# Designing a minibinder for a bacterial Rrf2 regulator

A helical lysine stands out in this site on a bacterial Rrf2 family transcriptional regulator. Lying beside a patch of leucines, it offers both a hydrocarbon stem to pack against and a positive tip to pair with.

Target sequence: MMAKLVKFSESASLGIHAMIVLASRHGQLVPLKEIASALSASEAHLSKVLQRLHKSELLKATRGPLGGYALTREPKEISLLEVYQAIEGPLHPRSCLFSMPVCTGMACELGAFVGDLEERLRDKLANTTLADLVQG

Starting minibinder, 72 residues: DNWFKLKLSPDLQYLMFVMMVFSASKGLTEEDKRMARRVRRYLRRRLRAQGTPDARRALAILERYNRRIEAN

Predicted starting complex, target first:
Amino acid sequence: MMAKLVKFSESASLGIHAMIVLASRHGQLVPLKEIASALSASEAHLSKVLQRLHKSELLKATRGPLGGYALTREPKEISLLEVYQAIEGPLHPRSCLFSMPVCTGMACELGAFVGDLEERLRDKLANTTLADLVQG
Amino acid sequence: DNWFKLKLSPDLQYLMFVMMVFSASKGLTEEDKRMARRVRRYLRRRLRAQGTPDARRALAILERYNRRIEAN
């Protein structure tokens, strides 16, 4: 079982994937229903996540029947770390957030490398942009 | 592919996310690749044990990520 420095909730996953959808359609306003359909997500949950992203100024909302959501910056200018932090808050080392309370054979071996894995993930979140994920 | 809606345990979703990020990263070190291989080995074992259609789809996606990582 892997422990992690990076909390990865359903909201974080939804928010990151919503930003990927918006990045893949950069230059368009994408309505809530279209994002929800693309992700097979409830509109209620998605709306809450998009509000967090809007509050962090990562996306903008335009009202009306032709309205929708769009990124505020170019996909190459938005890091995955920014998106993650808009949803989960600042990253910091947390050695006590193991998913499993008990370490066993193979889980212990992976657990011994968990800190290094999470540190590498942190570096990559900072250096990976939405453009890198949408490379198409 | 859209793996975030597949019915996988939270730990497996986290590890799929790790592999996705590594697959999109540039300048992977040999240590990065070694770590990715360890994560892949664990993921393959867990997904094969689950044996559901969602797990099989996740395996296909995992292998695409791994190919990108190894080619980096």
């Amino acid at each position: 079982m892997m422990a992690k420095l990076v909390k990865f909730s359903e909201s974080a996953s939804l928010g990151i994937h919503a930003m990927i959808v918006l990045a893949s359609r950069h230059g368009q306003l994408v309505p809530l229903k279209e994002i929800a359909s693309a992700l097979s997500a409830s509109e209620a949950h998605l709306s809450k996540v998009l509000q967090r992203l809007h509050k962090s100024e990562l996306l903008k909302a335009t009202r009306g029947p032709l309205g929708g959501y769009a990124l505020t910056r170019e996909p190459k200018e938005i890091s995955l770390l920014e998106v993650y932090q808009a949803i989960e808050g600042p990253l910091h080392p947390r050695s006590c957030l193991f998913s499993m309370p008990v370490c066993t054979g193979m889980a212990c071996e992976l657990g011994a490398f968990v800190g290094d894995l999470e540190e590498r993930l942190r570096d990559k979140l900072a250096n990976t942009t939405l453009a890198d994920l949408v490379q198409g | 592919d859209n793996w975030f809606k597949l019915k996988l345990s939270p730990d497996l979703q986290y590890l799929m996310f790790v592999m996705m990020v590594f697959s999109a990263s540039k300048g992977l070190t040999e240590e990065d690749k070694r770590m990715a291989r360890r994560v892949r080995r664990y993921l393959r074992r867990r997904l094969r044990a689950q044996g559901t259609p969602d797990a099989r789809r996740a395996l296909a996606i995992l292998e695409r990520y791994n190919r990108r990582i190894e080619a980096n």

Nothing here is measured; all structures and effects on binding are a model's predictions.

That lysine is target K124. Initially, the binder's first helix lies across target F8, L121 and K124, its second helix meets the stretch from target F113 to K124, and its N-terminal loop reaches target H17 and S40. Substitutions are always in the binder. Each candidate is built from and compared with the incumbent, the best design so far.

## Candidate 1

S to A at position 25 is predicted to be harmless. This loop residue gives up its hydrogen bond to target T128 but still rests against target K124, suggesting that the hydroxyl is dispensable. A tie leaves the starting design as the incumbent.

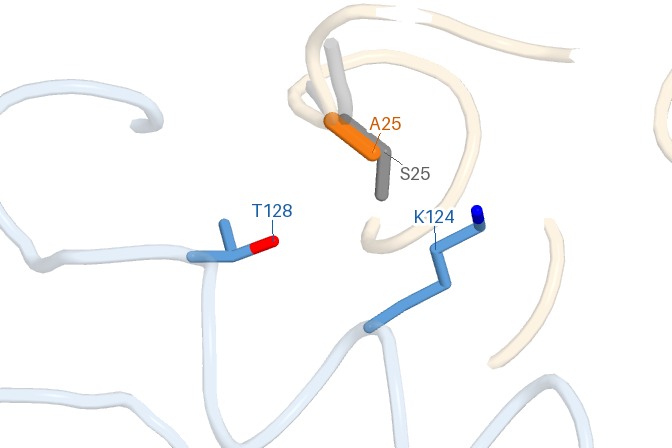
S to A at position 25, with the old side chain gray, the new one orange, and target K124 and T128 blue. The close-ups each come from a single predicted structure, whose polar contacts are dashed; only those that persist from model to model count as bonds in the text.

## Candidate 2

E to R at position 30, D to E at position 32 and M to A at position 35 leave predicted affinity about unchanged. Position 30 has no steady target partner, and the longer acid at 32 preserves the salt bridges to target R120 and K124. Alanine reaches only target L117, where methionine also covers F113, D116 and R120. Elsewhere, some packing on target L121 and the bond to target T128 disappear, perhaps offset by a hydrogen bond from binder Y14 to target E118.

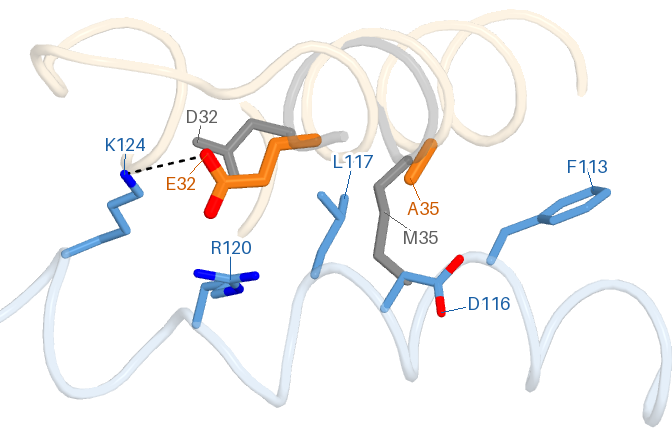
M to A at position 35 and D to E at position 32, with target F113, L117, R120 and K124.

## Candidate 3

W to S at position 3, S to V at position 25 and M to Y at position 35 are strongly disfavored by the calculation. The binder cannot be placed reliably, so its new contacts are unknown. Losing tryptophan's packing against target F8 and H17 could be responsible, as could crowding at 25 or 35.

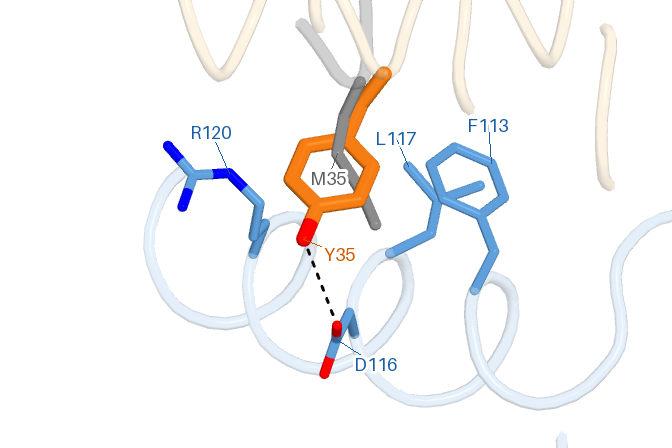
M to Y at position 35, with target F113, D116, L117 and R120.

## Candidate 4

With W to H at position 3, M to L at position 20 and D to Q at position 32, predicted affinity decreases sharply. No dependable binding geometry emerges. Binder M20 only grazes target L133, so the likelier causes are the smaller ring at 3 and the loss of the charge that pairs with target R120 and K124.

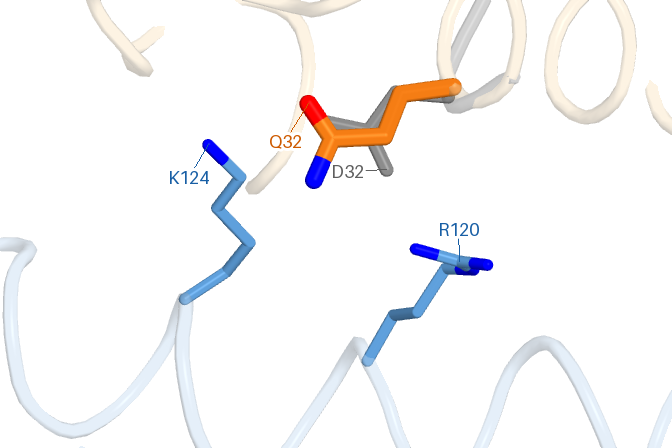
D to Q at position 32, with target R120 and K124.

## Candidate 5

Y to I at position 14, F to E at position 22 and E to S at position 31 are expected to reduce affinity. Isoleucine keeps target F8 but trades target L121 for L97 and F98. The new glutamate forms a salt bridge with target K124, and serine hydrogen-bonds to target R120. These gains apparently fail to repay the removal of aromatic rings and the loss of neighboring contacts, including binder L28 against target K124.

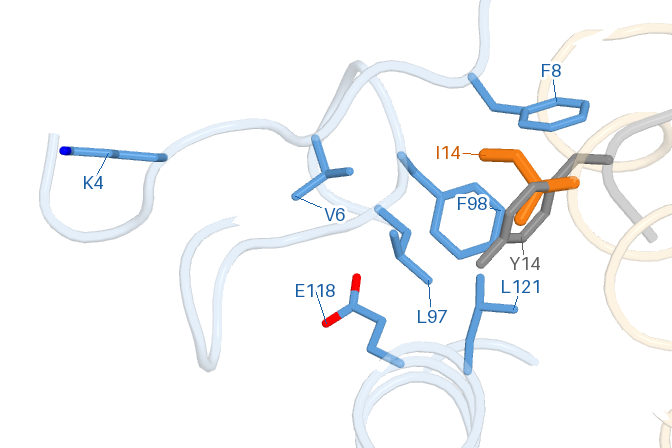
Y to I at position 14, with target F8, L97, F98 and L121.

## Candidate 6

K to R at position 5 makes little difference to predicted affinity. Arginine adds a hydrogen bond to target S40, while binder L28 loses touch with target K124. A bond from a loop may gain little when it competes with water.

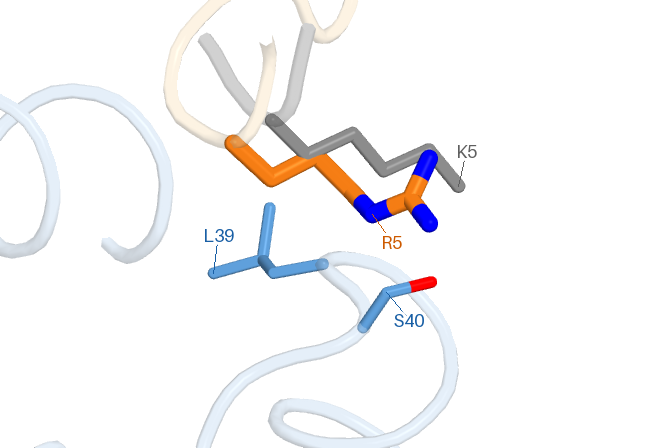
K to R at position 5, with target L39 and S40.

## Candidate 7

K to G at position 7, E to R at position 30 and N to H at position 66 are neither favored nor disfavored by the calculation. None of these positions engages the target steadily, before or after. Binder R68 gains a hydrogen bond to the backbone of target G136, without evident benefit.

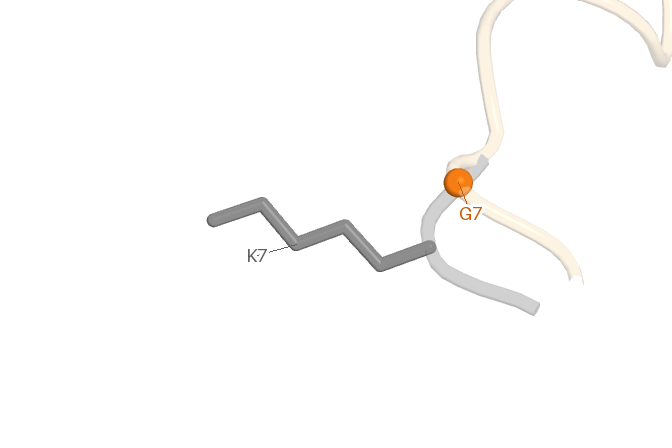
K to G at position 7, with no target residue near enough to draw.

## Candidate 8

After F to V at position 22, the modelled interface deteriorates. Phenylalanine in the first helix lies against target K124, whereas valine makes no lasting contact, and binder L28 also leaves that lysine. Hydrophobicity alone seems insufficient here: the side chain probably needs the ring's reach and breadth.

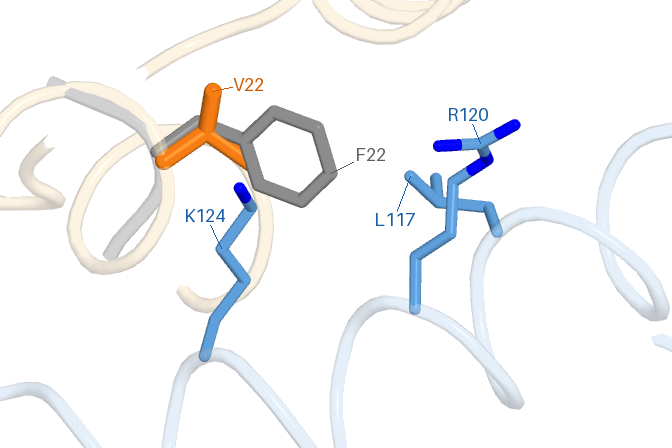
F to V at position 22, with target L117, R120 and K124.

## Candidate 9

F to L at position 4, K to R at position 5 and M to G at position 35 are together predicted to be harmful. Leucine extends the loop's contact from target H17 to S13 and L14, and arginine again bonds to target S40. Glycine, however, surrenders nearly all of methionine's packing. It also tends to destabilize helices, making it a plausible but unproven cause.

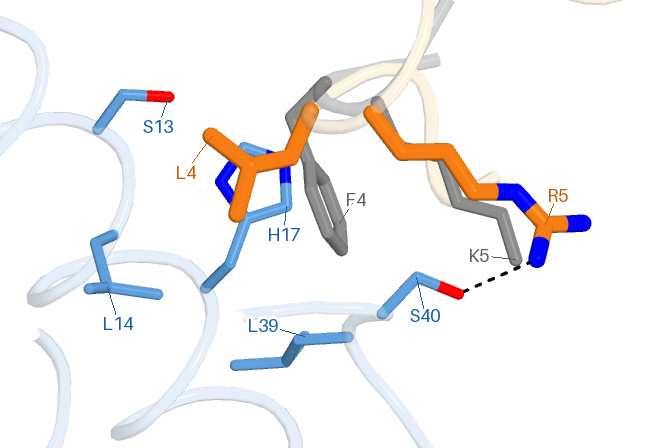
F to L at position 4 and K to R at position 5, with target S13, L14, H17 and S40.

## Candidate 10

D to Q at position 32, now alone, is expected to reduce affinity greatly. Neutral glutamine cannot reproduce aspartate's salt bridges to target R120 and K124, and the binder's placement becomes uncertain. Since similarly sized glutamate is tolerated in candidate 2, negative charge appears to matter more than length. This substitution could also suffice to explain candidate 4.

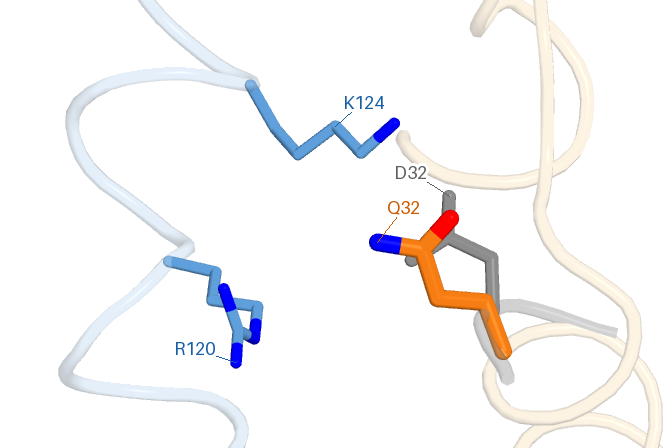
D to Q at position 32, with target R120 and K124.

## Candidate 11

With P to R at position 53, predicted affinity holds roughly steady. Neither residue at this third-helix position makes persistent contact with the target, so the added charge has no obvious partner.

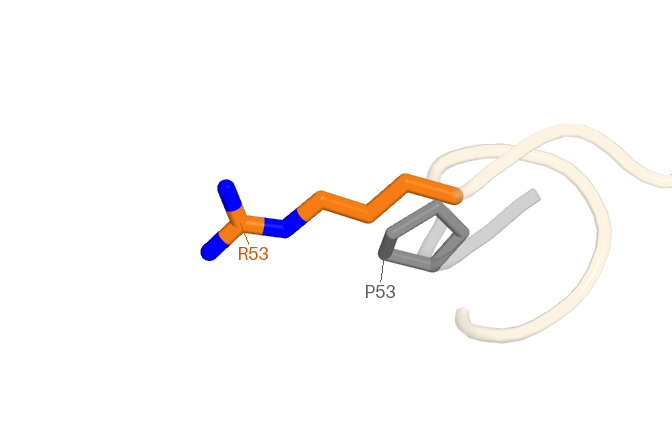
P to R at position 53, with no target residue near enough to draw.

## Candidate 12

M to L at position 35 is predicted to be neutral. Leucine covers the same target residues, F113, D116, L117 and R120, so this surface seems to have no special need for methionine's sulfur or flexibility.

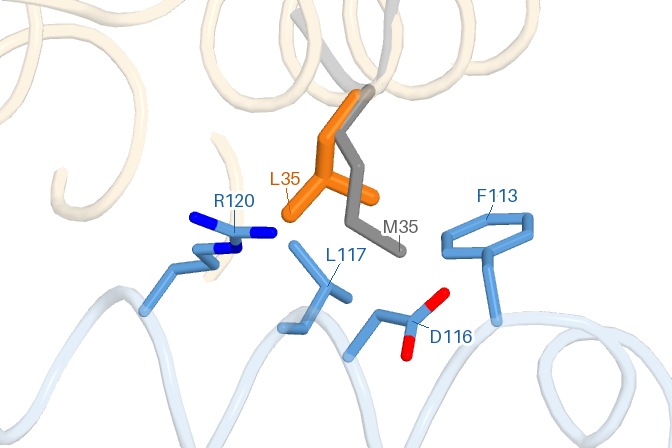
M to L at position 35, with target F113, D116, L117 and R120.

## Candidate 13

F to Y at position 4, Y to N at position 14 and L to W at position 15 are disfavored by the calculation. Tyrosine adds contact with target S13 and L14, asparagine bonds to the backbone of target V6 and F8, and tryptophan reaches target L5 and L117. However, binder positions 14 and 17 both lose target L121, and binder A24 leaves target D132. Weaker packing on that central leucine may outweigh the additions.

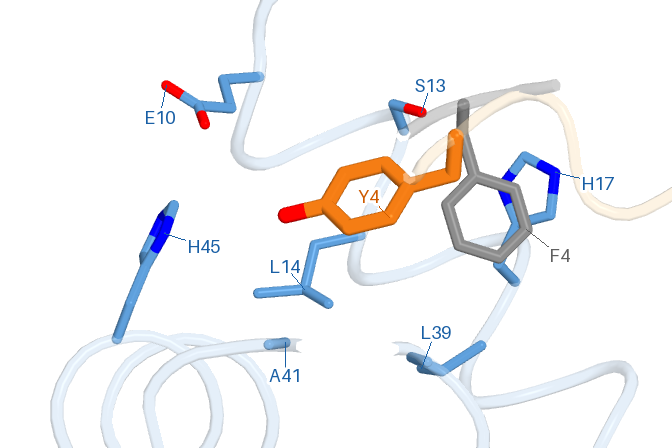
F to Y at position 4, with target S13, L14 and H17.

## Candidate 14

With F to H at position 4, K to R at position 5 and Q to K at position 13, predicted affinity increases. This candidate replaces the starting design as the incumbent.

Histidine meets target S13, L14 and H17, as leucine and tyrosine do, but also hydrogen-bonds to S13. Lysine replaces a glutamine that merely brushes target F8 and forms a salt bridge with target E10, while binder Y14 gains a bond to target E118. Arginine stays against target S40 and has little effect alone in candidate 6. Positions 4 and 13 are thus the likelier contributors, though their effects cannot be separated.

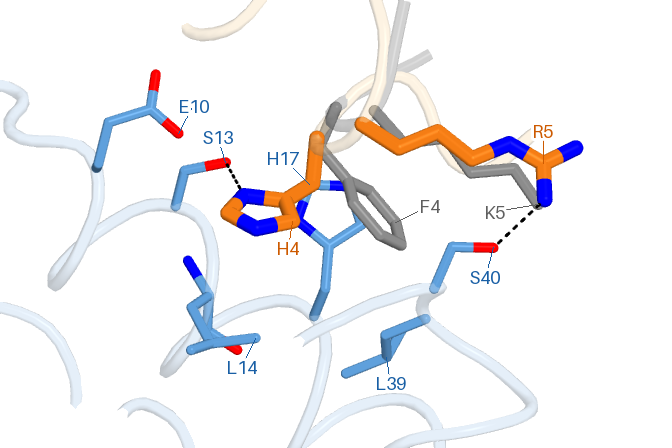
F to H at position 4 and K to R at position 5, with target E10, S13, L14, H17 and S40.

## Candidate 15

V to F at position 21, R to V at position 38 and Y to W at position 42 are predicted to be very harmful. No trustworthy complex results. In the incumbent, V21 fits against target L121 and K124, R38 against target F113, and Y42 against target M106, E109 and L110. Larger residues at 21 and 42 might push the helices off the target, and valine at 38 might fall short.

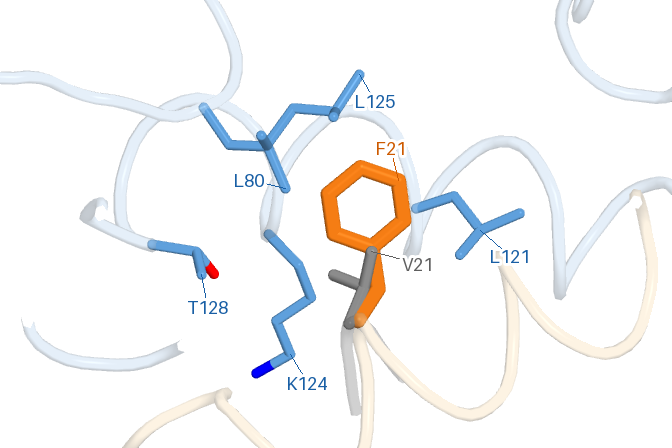
V to F at position 21, with target L80, L121, K124 and L125.

## Candidate 16

Following Y to L at position 14, F to D at position 22 and T to E at position 29, predicted affinity decreases steeply. The new arrangement is too uncertain to interpret. Binder T29 only skims target R120, but the incumbent's rings at 14 and 22 together cover target V6, F8, L117, L121 and K124. Their removal is a reasonable explanation, consistent with candidates 5, 8 and 13.

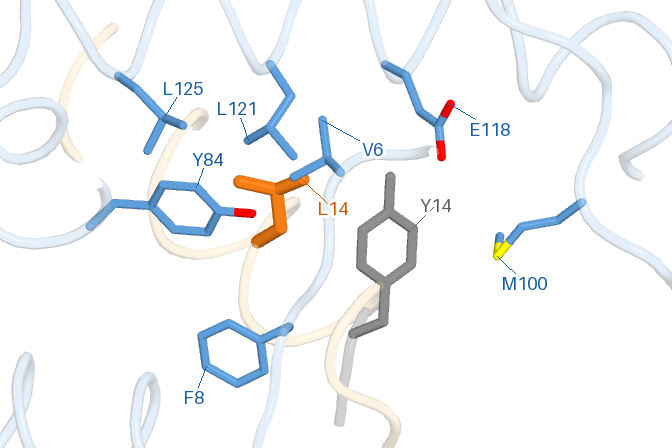
Y to L at position 14, laid onto the incumbent's pose, with target V6, F8, E118 and L121.

## Candidate 17

N to E at position 2 is expected to reduce affinity. Asparagine's faint contacts with target H17, A38 and L39 vanish, and binder F22 loses target L117. These modest changes do not clearly explain the result.

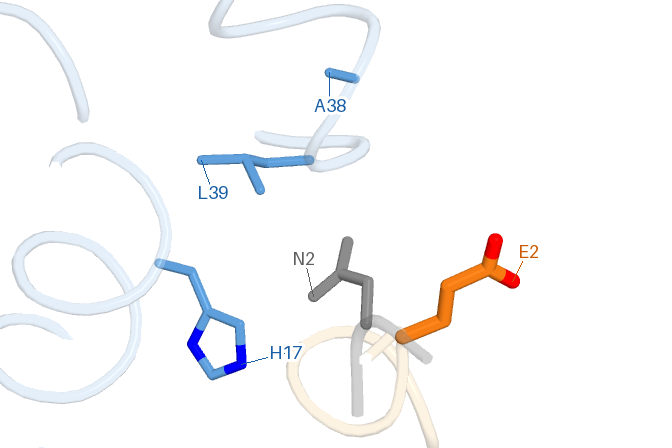
N to E at position 2, with target H17, A38 and L39.

## Candidate 18

L to F at position 15 is expected to enhance affinity and joins the incumbent. Leucine scarcely reaches target L110 and L117, whereas phenylalanine settles against both, probably burying more nonpolar surface. Tryptophan also reaches target L117 in candidate 13, but the accompanying substitutions obscure its effect.

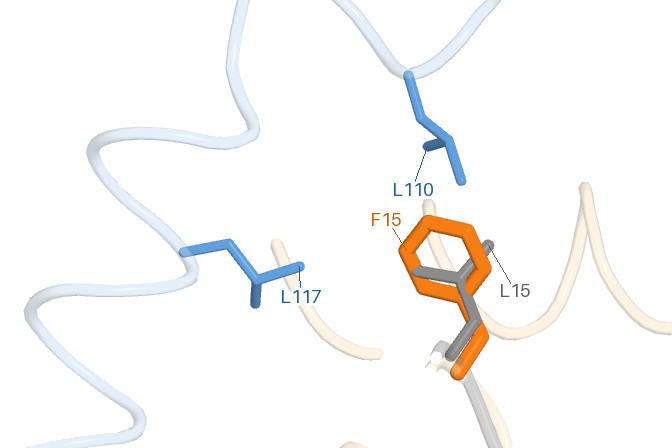
L to F at position 15, with target L110 and L117.

## Candidate 19

With S to A at position 25, E to A at position 31 and M to I at position 35, the modelled interface improves, and all three are kept. The alanines give up a hydrogen bond to target T128 and a salt bridge to target R120, respectively. Isoleucine retains target F113, D116 and L117 but releases R120, which now bonds to binder T29. Binder V39 loses target L117. With so much lost, the contacts alone do not explain the gain.

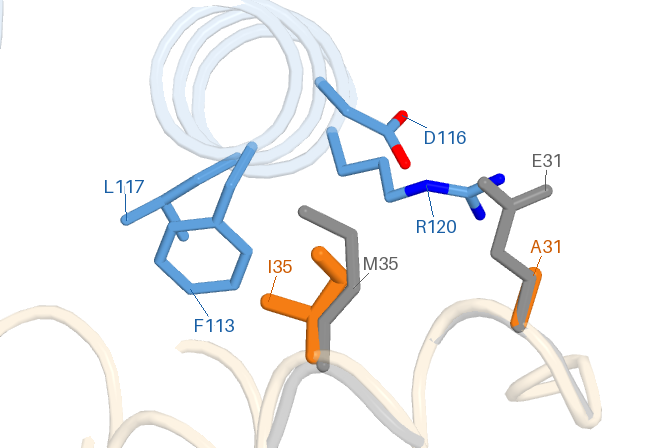
M to I at position 35 and E to A at position 31, with target F113, D116, L117 and R120.

## The resulting design

Candidate 19 is the best overall and is strongly favored by the calculation over the start. It carries H4, R5 and K13 from candidate 14, F15 from candidate 18, and its own A25, A31 and I35.

Final sequence: DNWHRLKLSPDLKYFMFVMMVFSAAKGLTEADKRIARRVRRYLRRRLRAQGTPDARRALAILERYNRRIEAN

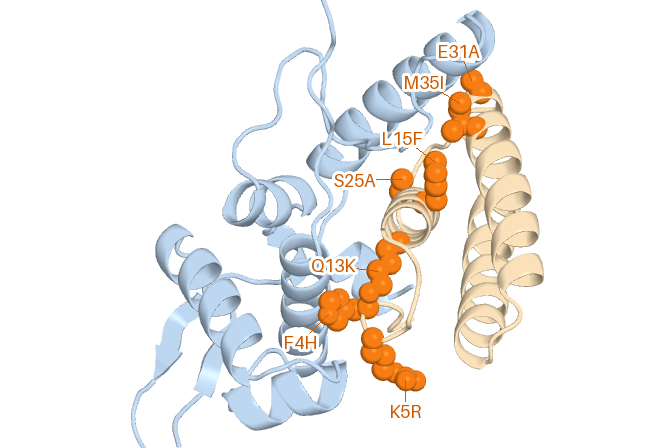
The final complex, with the target pale blue, the binder pale orange and the substituted side chains as orange spheres.

## What this target wants from a binder

The predictions most clearly favor an acid at binder position 32, facing target R120 and K124. Beside it, they favor a largely nonpolar helix face, with binder Y14, F17, V21 and F22 covering target F8, L117, L121, L125 and K124. Phenylalanine is also favored at 15, although its contacts are not among the steady ones in the final complex. Position 35 accepts methionine, leucine or isoleucine against target F113 and L117, and even alanine in one combination.

Toward the edges, the favored design keeps binder W3 against target F8 and H17 and matches polar partners: binder N2 with the backbone of target A38, H4 with target S13, K13 with target E10, and K26 with target D132.

The predictions argue against neutralizing position 32, shortening F22 or placing glutamate at 2. Less directly, because these substitutions come in groups, they discourage replacing W3 or Y14, enlarging V21, and putting glycine or tyrosine at 35.